# Fitting a minibinder to CoA-disulfide reductase

The binder covers a mixed surface on CoA-disulfide reductase from Eubacterium: exposed aromatic and aliphatic side chains, a glycine-rich turn leading into a helix, and charged residues around the rim. Two helices of a 65-residue minibinder lie across it.

Target sequence: MRDNNGVEWISVNELKQIVNNGKINDYEVIDLREREEYKRRHIREAKNIPFDEFMKINDYSRVLTGRKTVIVYCVRGGSSIYAAYRLRDKGYSVKSLIGGMTEYDKYS

Starting binder: MTEEEILNAEILPEMIRILVEVTQAHERMLKKGNPEEAEDLRILGENIKDFAEIVAKQAEKVASQ

A model of the two together, with the target as the first chain:
């Protein structure tokens, strides 16, 4: 993984390994998709904060502890990288899931 | 901030900057001969472009009012 001023990306394979090894609770996971998509299926331990709501938050300490690396994801990975840069600008360690939930679901 | 204000004011310039950084990282991985990481970064670049196009189309719609 590469450090890009505290923003990194994470592949589906890497995230699946974290989940399968029981390590997902070492991270704070944010699902930026709409509520119905989240309810249907989401990555273990993810909290749902839809992108539009996420972008209205001024103080992320109300929803994040700040003690864990944050993993953000969306449907395809485009909006979540933007959200990750916003969190980096606020001082968080953050990774964005490449390909989003769409790629995560392709190969069980 | 409204969804239109978010799309028009900040997102597009930042998405373009992020795309440049990811494109440069992709080029570095190709030069290192790391094809798996290079493919991950290619996909990320496509996802960024897809979202940036959505934002740009919304910005064009507002500007044409």
């Amino acid at each position: 993984m590469r450090d890009n001023n505290g923003v990194e990306w994470i592949s589906v394979n890497e995230l699946k390994q974290i989940v399968n090894n029981g390590k997902i609770n070492d991270y704070e996971v944010i699902d930026l998709r709409e509520r119905e998509e989240y309810k249907r299926r989401h990555i273990r331990e993810a909290k749902n904060i839809p992108f539009d709501e996420f972008m209205k938050i001024n103080d992320y300490s109300r929803v994040l502890t700040g003690r864990k690396t944050v993993i953000v994801y969306c449907v395809r990975g485009g909006s979540s990288i933007y959200a990750a840069y916003r969190l980096r600008d606020k001082g968080y360690s953050v990774k964005s899931l490449i390909g989003g939930m769409t790629e995560y679901d392709k190969y069980s | 901030m409204t969804e239109e204000e978010i799309l028009n004011a900040e997102i597009l310039p930042e998405m373009i900057r992020i795309l440049v950084e990811v494109t440069q990282a992709h080029e570095r991985m190709l030069k290192k001969g790391n094809p798996e990481e290079a493919e991950d970064l290619r996909i990320l670049g496509e996802n960024i472009k897809d979202f940036a196009e959505i934002v740009a189309k919304q910005a064009e719609k507002v500007a044409s009012q």

At the outset, the binder's first helix runs along target Y82 and Y85 toward W9, while its second crosses target I98 and the turn from R76 to G78. All structures and binding effects here are computed, and none has been tested by experiment. Each round compares a mutation with the reference, the best design so far.

## Round 1: N47S

Binder N47 lies against target R76 and G77 and hydrogen-bonds to the backbone of R76 and G99. What happens if it shrinks to serine?

Result: Predicted affinity is higher, and N47S enters the reference. Serine keeps the R76 backbone bond and the G77 contact but gives up G99. A smaller side chain probably lets the helix sit more comfortably against the turn.

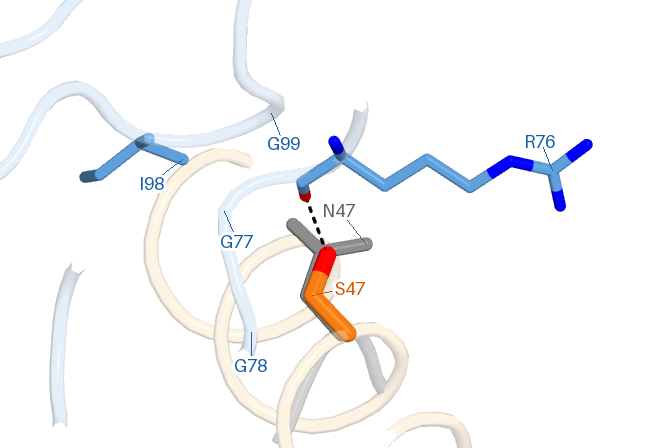
N47S near target R76, G77 and G99, with the old side chain gray, the new one orange and target residues blue. These views use one predicted model apiece and draw its polar contacts as dashes; the text follows the consensus of the predictions, so the two can differ.

## Round 2: D40S

Binder D40 only grazes target S11 and I98 in this reference. Can serine stand in?

Result: The mutation is predicted to diminish binding. Serine grazes the same residues, while binder A25 loses target W9. The local contacts offer little explanation.

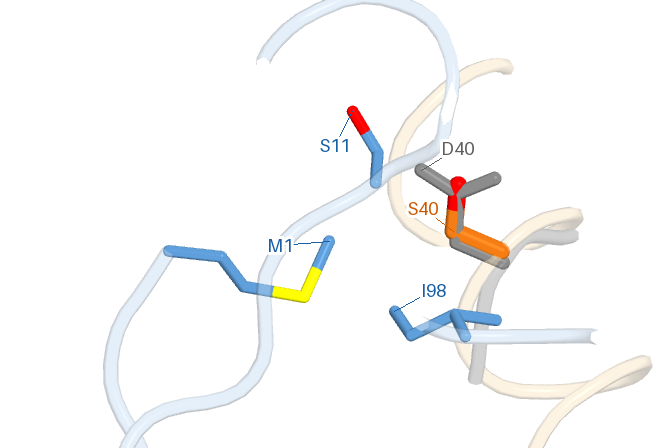
D40S beside target S11 and I98.

## Round 3: F51H

Binder F51 rests against the target's own F51, G78 and S79. How does a smaller, more polar ring fare?

Result: The variant is far less likely to bind, by the model, which cannot place it reliably. This patch probably needs a broad, nonpolar face that histidine cannot supply.

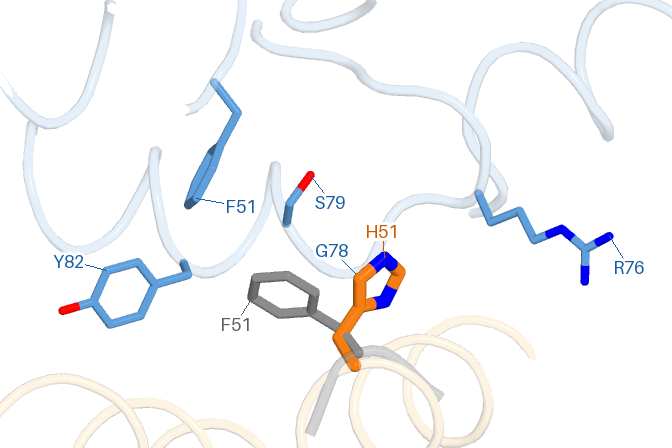
F51H laid onto the earlier design's pose, near target F51, G78 and S79.

## Round 4: E36R

Binder E36 hydrogen-bonds to target N13. What does reversing its charge do?

Result: The swap is predicted to be neutral and is not kept. Arginine merely brushes N13; binder E3 gains a salt bridge to target K56, and binder A25 loses target W9. The N13 bond appears dispensable.

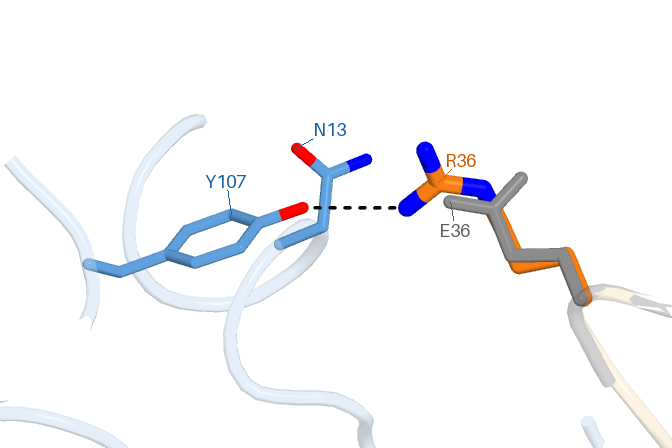
E36R near target N13 and Y107.

## Round 5: S47Q

Binder S47 touches target G77 and bonds to the R76 backbone. What would a longer polar side chain do here?

Result: Predicted affinity is much lower, and no dependable binding arrangement emerges. Glutamine may be too long for the space against the turn.

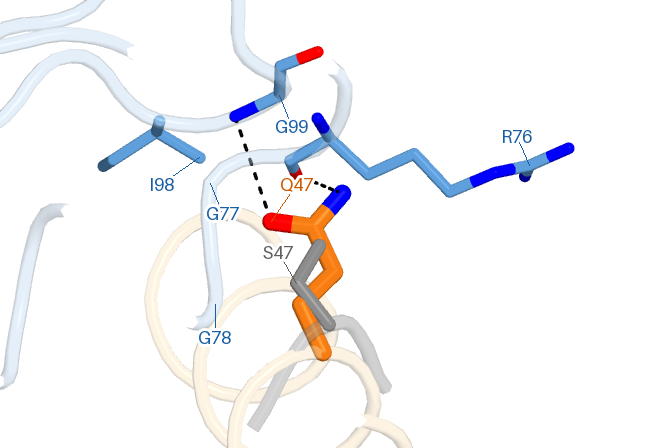
S47Q near target R76, G77 and G99.

## Round 6: P13A

Binder P13, in the first helix, has no consistent contact with the target. Does replacing it with alanine matter?

Result: The change is predicted to be beneficial, so the reference becomes P13A/N47S. Alanine makes no steady contact either, and binder I18 loses target I81. The gain plausibly comes from the helix itself, since alanine restores a backbone hydrogen-bond donor that proline lacks.

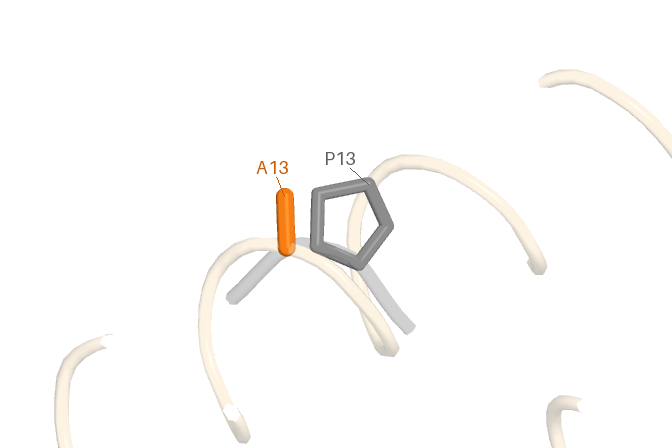
P13A, with no target residue close enough to be drawn.

## Round 7: S47N

Binder S47 still meets target G77 and the R76 backbone. With A13 in place, what does returning to asparagine do?

Result: The reversal is predicted to diminish binding sharply. Asparagine bonds to the backbone of both R76 and G99, but binder D50 loses its salt bridge to target R76. The extra bond seemingly cannot pay for the added bulk.

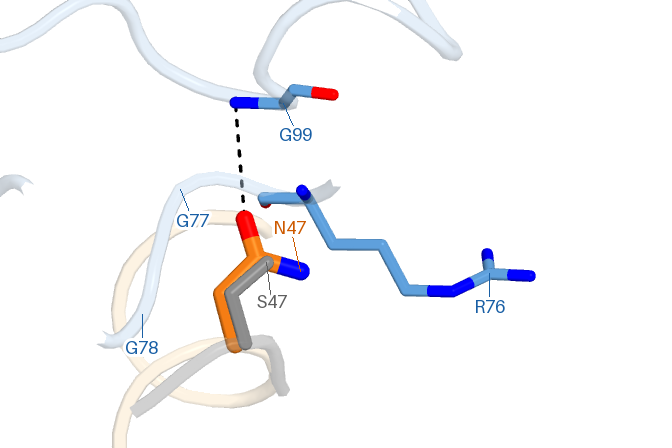
S47N beside target R76, G77 and G99.

## Round 8: I18M

Binder I18 leans on target Y85. How does a longer, unbranched methionine compare?

Result: Predicted affinity is lower. Methionine reaches target V7 and I81 as well as Y85, and binder E14 also meets Y85. However, binder E21 loses its hydrogen bond to Y85, and binder V22 loses target W9. The wider reach may come at its neighbors' expense.

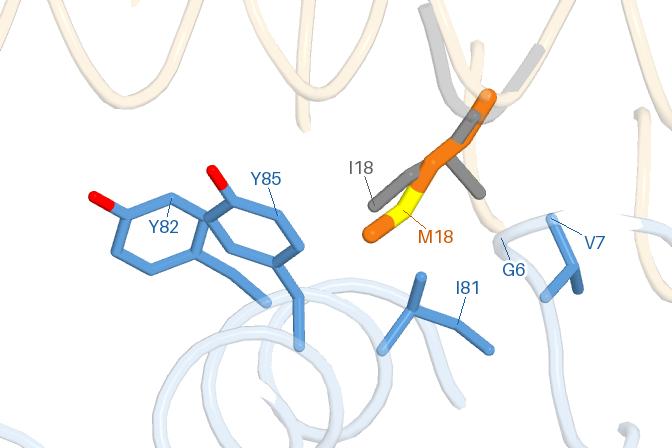
I18M among target V7, I81 and Y85.

## Round 9: F51M

Binder F51 covers target F51, G78 and S79. Is a flexible, nonpolar methionine a substitute?

Result: The model finds this variant much less likely to bind and gives it no trustworthy placement. Taken with histidine, this suggests the site wants both the flat shape and the nonpolar character of phenylalanine.

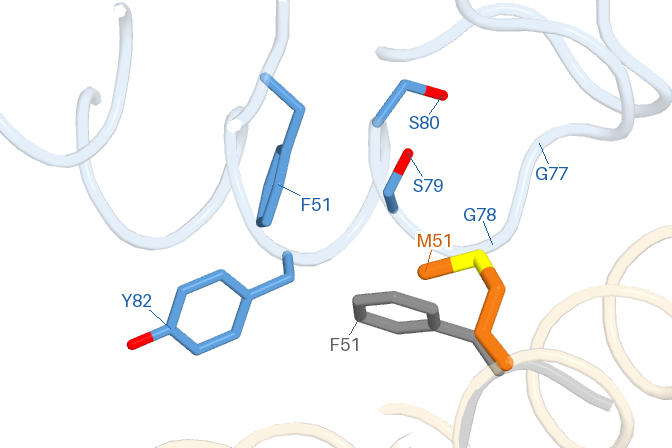
F51M laid onto the earlier design's pose, near target F51, G78 and S79.

## Round 10: D40G

Binder D40 now sits against target I98. What if glycine removes the side chain altogether?

Result: The mutation is predicted to be strongly deleterious. Glycine scarcely reaches I98. Both replacements tried here offer less side chain than aspartate, and glycine's flexibility may also loosen the helix.

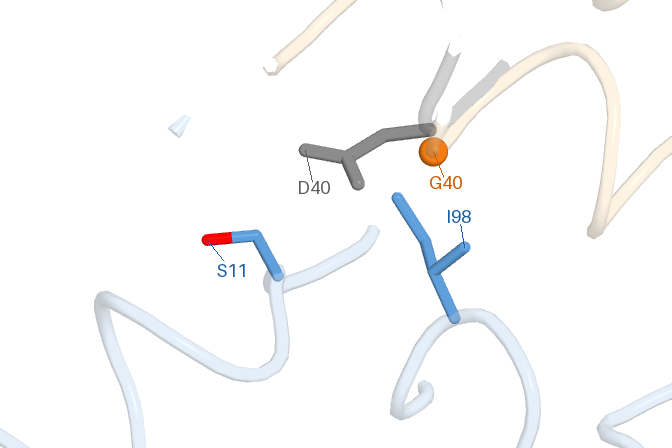
D40G beside target S11 and I98.

## Round 11: S47D

Binder S47 contacts target G77 and the backbone of positively charged R76. How does a negative charge fare there?

Result: Predicted affinity drops steeply. Aspartate forms a salt bridge with R76, and binder R28 gains one with target D3, but serine's backbone bond and G77 contact disappear. Close fit seems to matter more here than charge pairing.

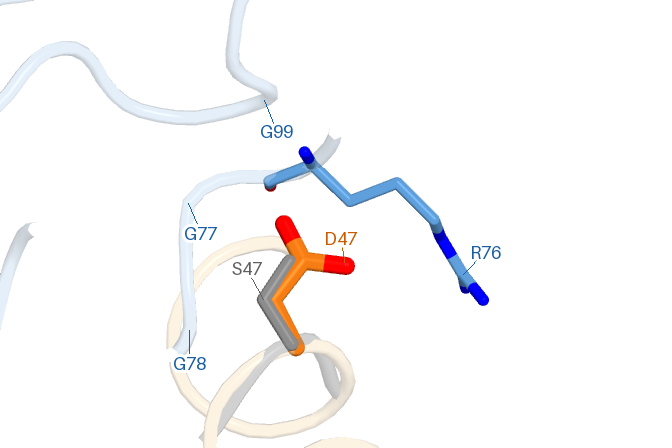
S47D beside target R76 and G77.

## Round 12: D50E

Binder D50 forms a salt bridge with target R76. What does one more carbon do, with the charge unchanged?

Result: The mutation is predicted to boost binding greatly, making P13A/N47S/D50E the reference. Glutamate keeps the bridge, lies against R76 and G78, and hydrogen-bonds to the G78 backbone.

The binder also shifts. Its I11 trades target Y82 for M55, and its E14 gains a hydrogen bond to Y82 and contact with R86. Binder E21 loses its bond to target Y85, and binder L41 leaves target W9. The extra length probably allows better seating on the turn.

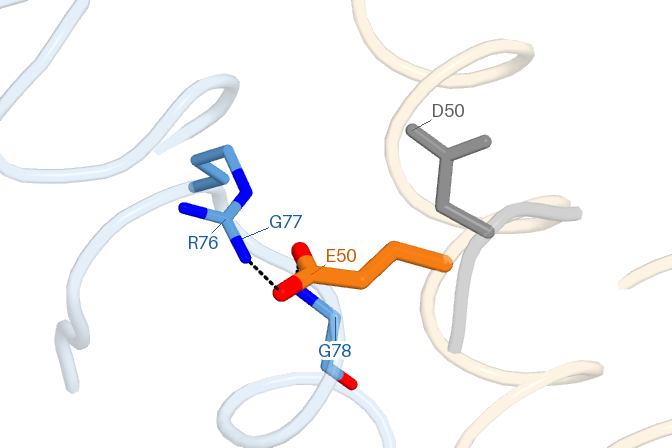
D50E beside target R76, G77 and G78.

## Round 13: L41F

Binder L41 touches target M1. What follows from putting an aromatic ring there?

Result: By the model, binding becomes far less likely. Phenylalanine reaches target M1, R2 and W9, and the binder moves. Its M15 and I18 gain target I81, but its I11 slips from M55 to Y82, and its E14 loses the Y82 bond and R86 contact. The ring may push the binder out of its favorable seating.

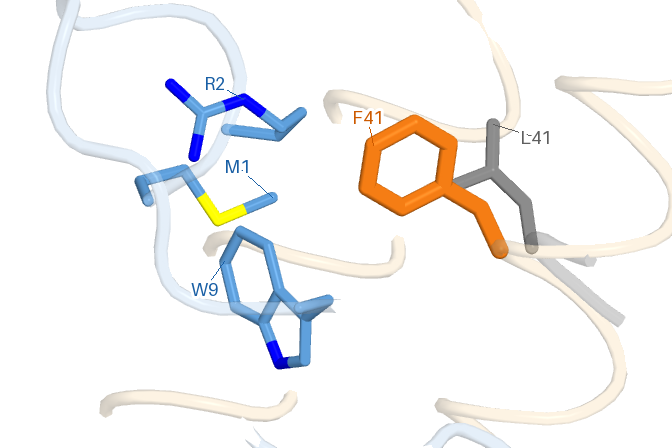
L41F near target M1, R2 and W9.

## Round 14: I48Y

Binder I48 makes only glancing contact with target I81. What would the larger tyrosine do?

Result: Tyrosine is predicted to be deleterious. It engages I81 no more closely, so the target contacts leave the loss unexplained.

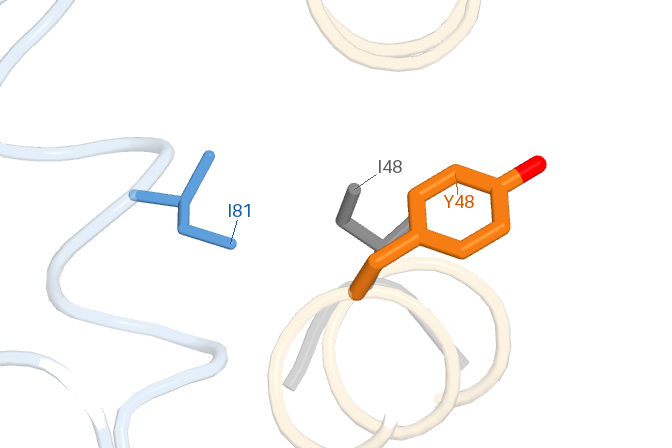
I48Y near target I81.

## Round 15: E50Y

Binder E50 lies against target R76 and G78, with a salt bridge to the first and a backbone bond to the second. Can uncharged tyrosine take over?

Result: Predicted affinity is about the same, and glutamate stays. Tyrosine rests against R76 and hydrogen-bonds to it, without the bridge or the G78 bond. Since both long residues outdo aspartate in the predictions, reach may count for more than charge.

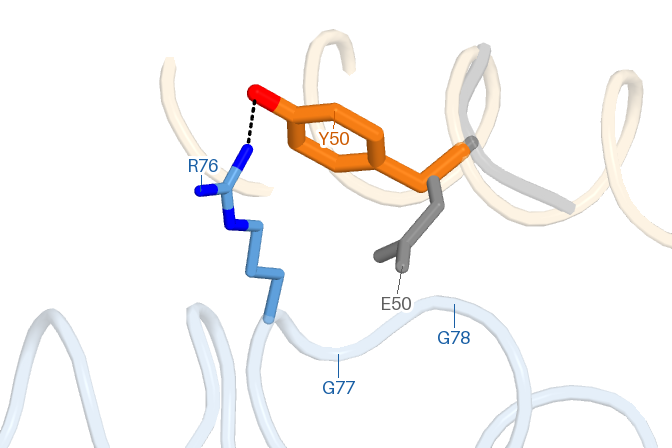
E50Y beside target R76 and G78.

## Round 16: L44Y

Binder L44 sits against target W9. How does tyrosine fare in its place?

Result: The mutation is predicted to be neutral, so leucine remains. Tyrosine spans target W9, I81 and I98; binder S47 gains a bond to the target G99 backbone, and binder I48 meets I81. Meanwhile binder V22, R28 and M29 lose target W9, D3 and M1, respectively. The gains and losses appear to cancel.

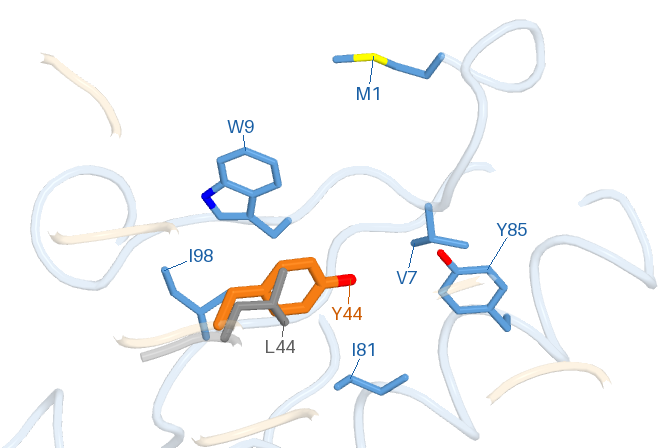
L44Y among target W9, I81 and I98.

## Round 17: S47D

Binder S47 retains its contacts with target G77 and the R76 backbone. How does aspartate behave now that E50 is present?

Result: Again, predicted affinity is much lower. Aspartate bonds to the backbone of target G77 and G99, and the binder shifts. Its I11 and M15 gain target Y85, but I11 leaves M55 and binder E14 leaves Y82. Every larger residue tried at 47 trails serine, which points to limited room.

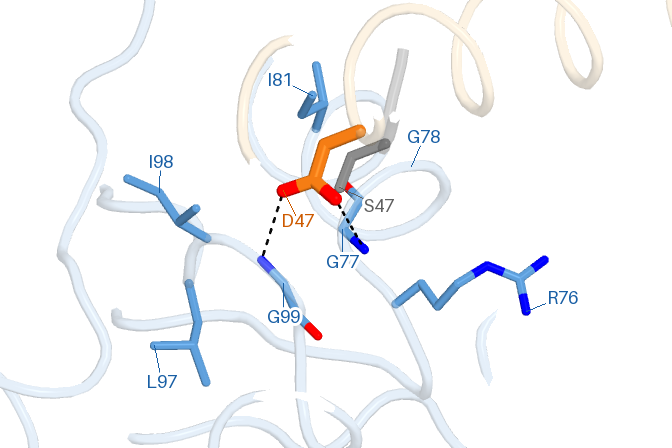
S47D near target R76, G77 and G99.

## Round 18: E21S

Binder E21 hydrogen-bonds to target N5, lies along Y85 and forms a salt bridge with R88. What happens with a short serine?

Result: The change is predicted to diminish binding severely. Serine loses all three partners and just skims target D3. The binder moves, its I11 leaving target M55 and its E14 losing the Y82 bond and R86 contact. Glutamate's length and charge likely help hold this helix in place.

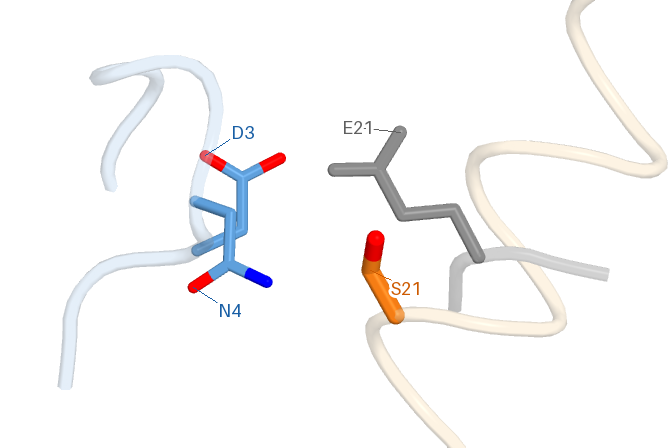
E21S near target D3 and N4, with the old binder laid onto the new pose.

## Round 19: L7V

Binder L7 touches target K56. Does shortening it to valine make a difference?

Result: Predicted affinity is essentially unchanged, and the reference stands. Valine has no lasting target contact, and binder I54 loses target F51. The K56 contact apparently contributes little.

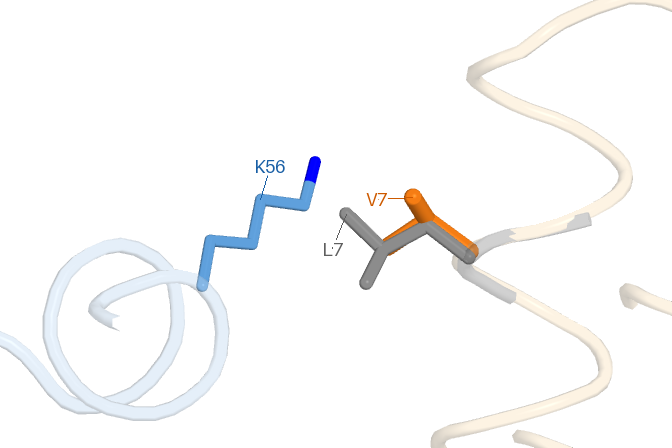
L7V near target K56.

## The resulting design

The best design overall is P13A/N47S/D50E. Its predicted affinity is far higher than that of the starting binder, and its interface is modeled with confidence.

Final binder: MTEEEILNAEILAEMIRILVEVTQAHERMLKKGNPEEAEDLRILGESIKEFAEIVAKQAEKVASQ

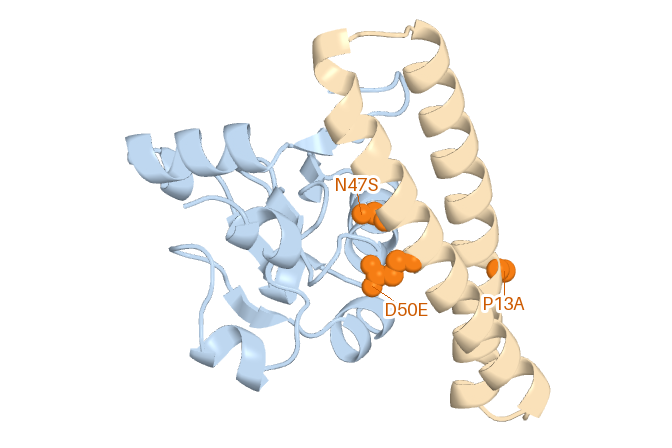
The whole final complex, with the target pale blue, the binder pale orange and side chains that differ from the start as orange spheres.

## What does this target want from a binder?

The predictions favor a close fit around the target's R76–G78 turn. Binder position 47 needs a small hydrogen-bonding serine, 50 a long residue able to engage R76, such as glutamate or tyrosine, and 51 a phenylalanine over target G78, I81 and Y82.

Along the first helix, they favor glutamate at binder 21, reaching target N5, Y85 and R88, and isoleucine at 18 against Y82 and Y85. Alanine is preferred to proline at 13, away from the interface. On the second helix, aspartate at binder 40 and leucine at 41 do better than the alternatives tried, while the individual swaps at 7, 36 and 44 are tolerated.

By the model, avoid enlarging binder 47, shortening 21 or 40, replacing phenylalanine 51 with histidine or methionine, and adding aromatic bulk at 41 or 48. Judge each new contact together with what it displaces elsewhere.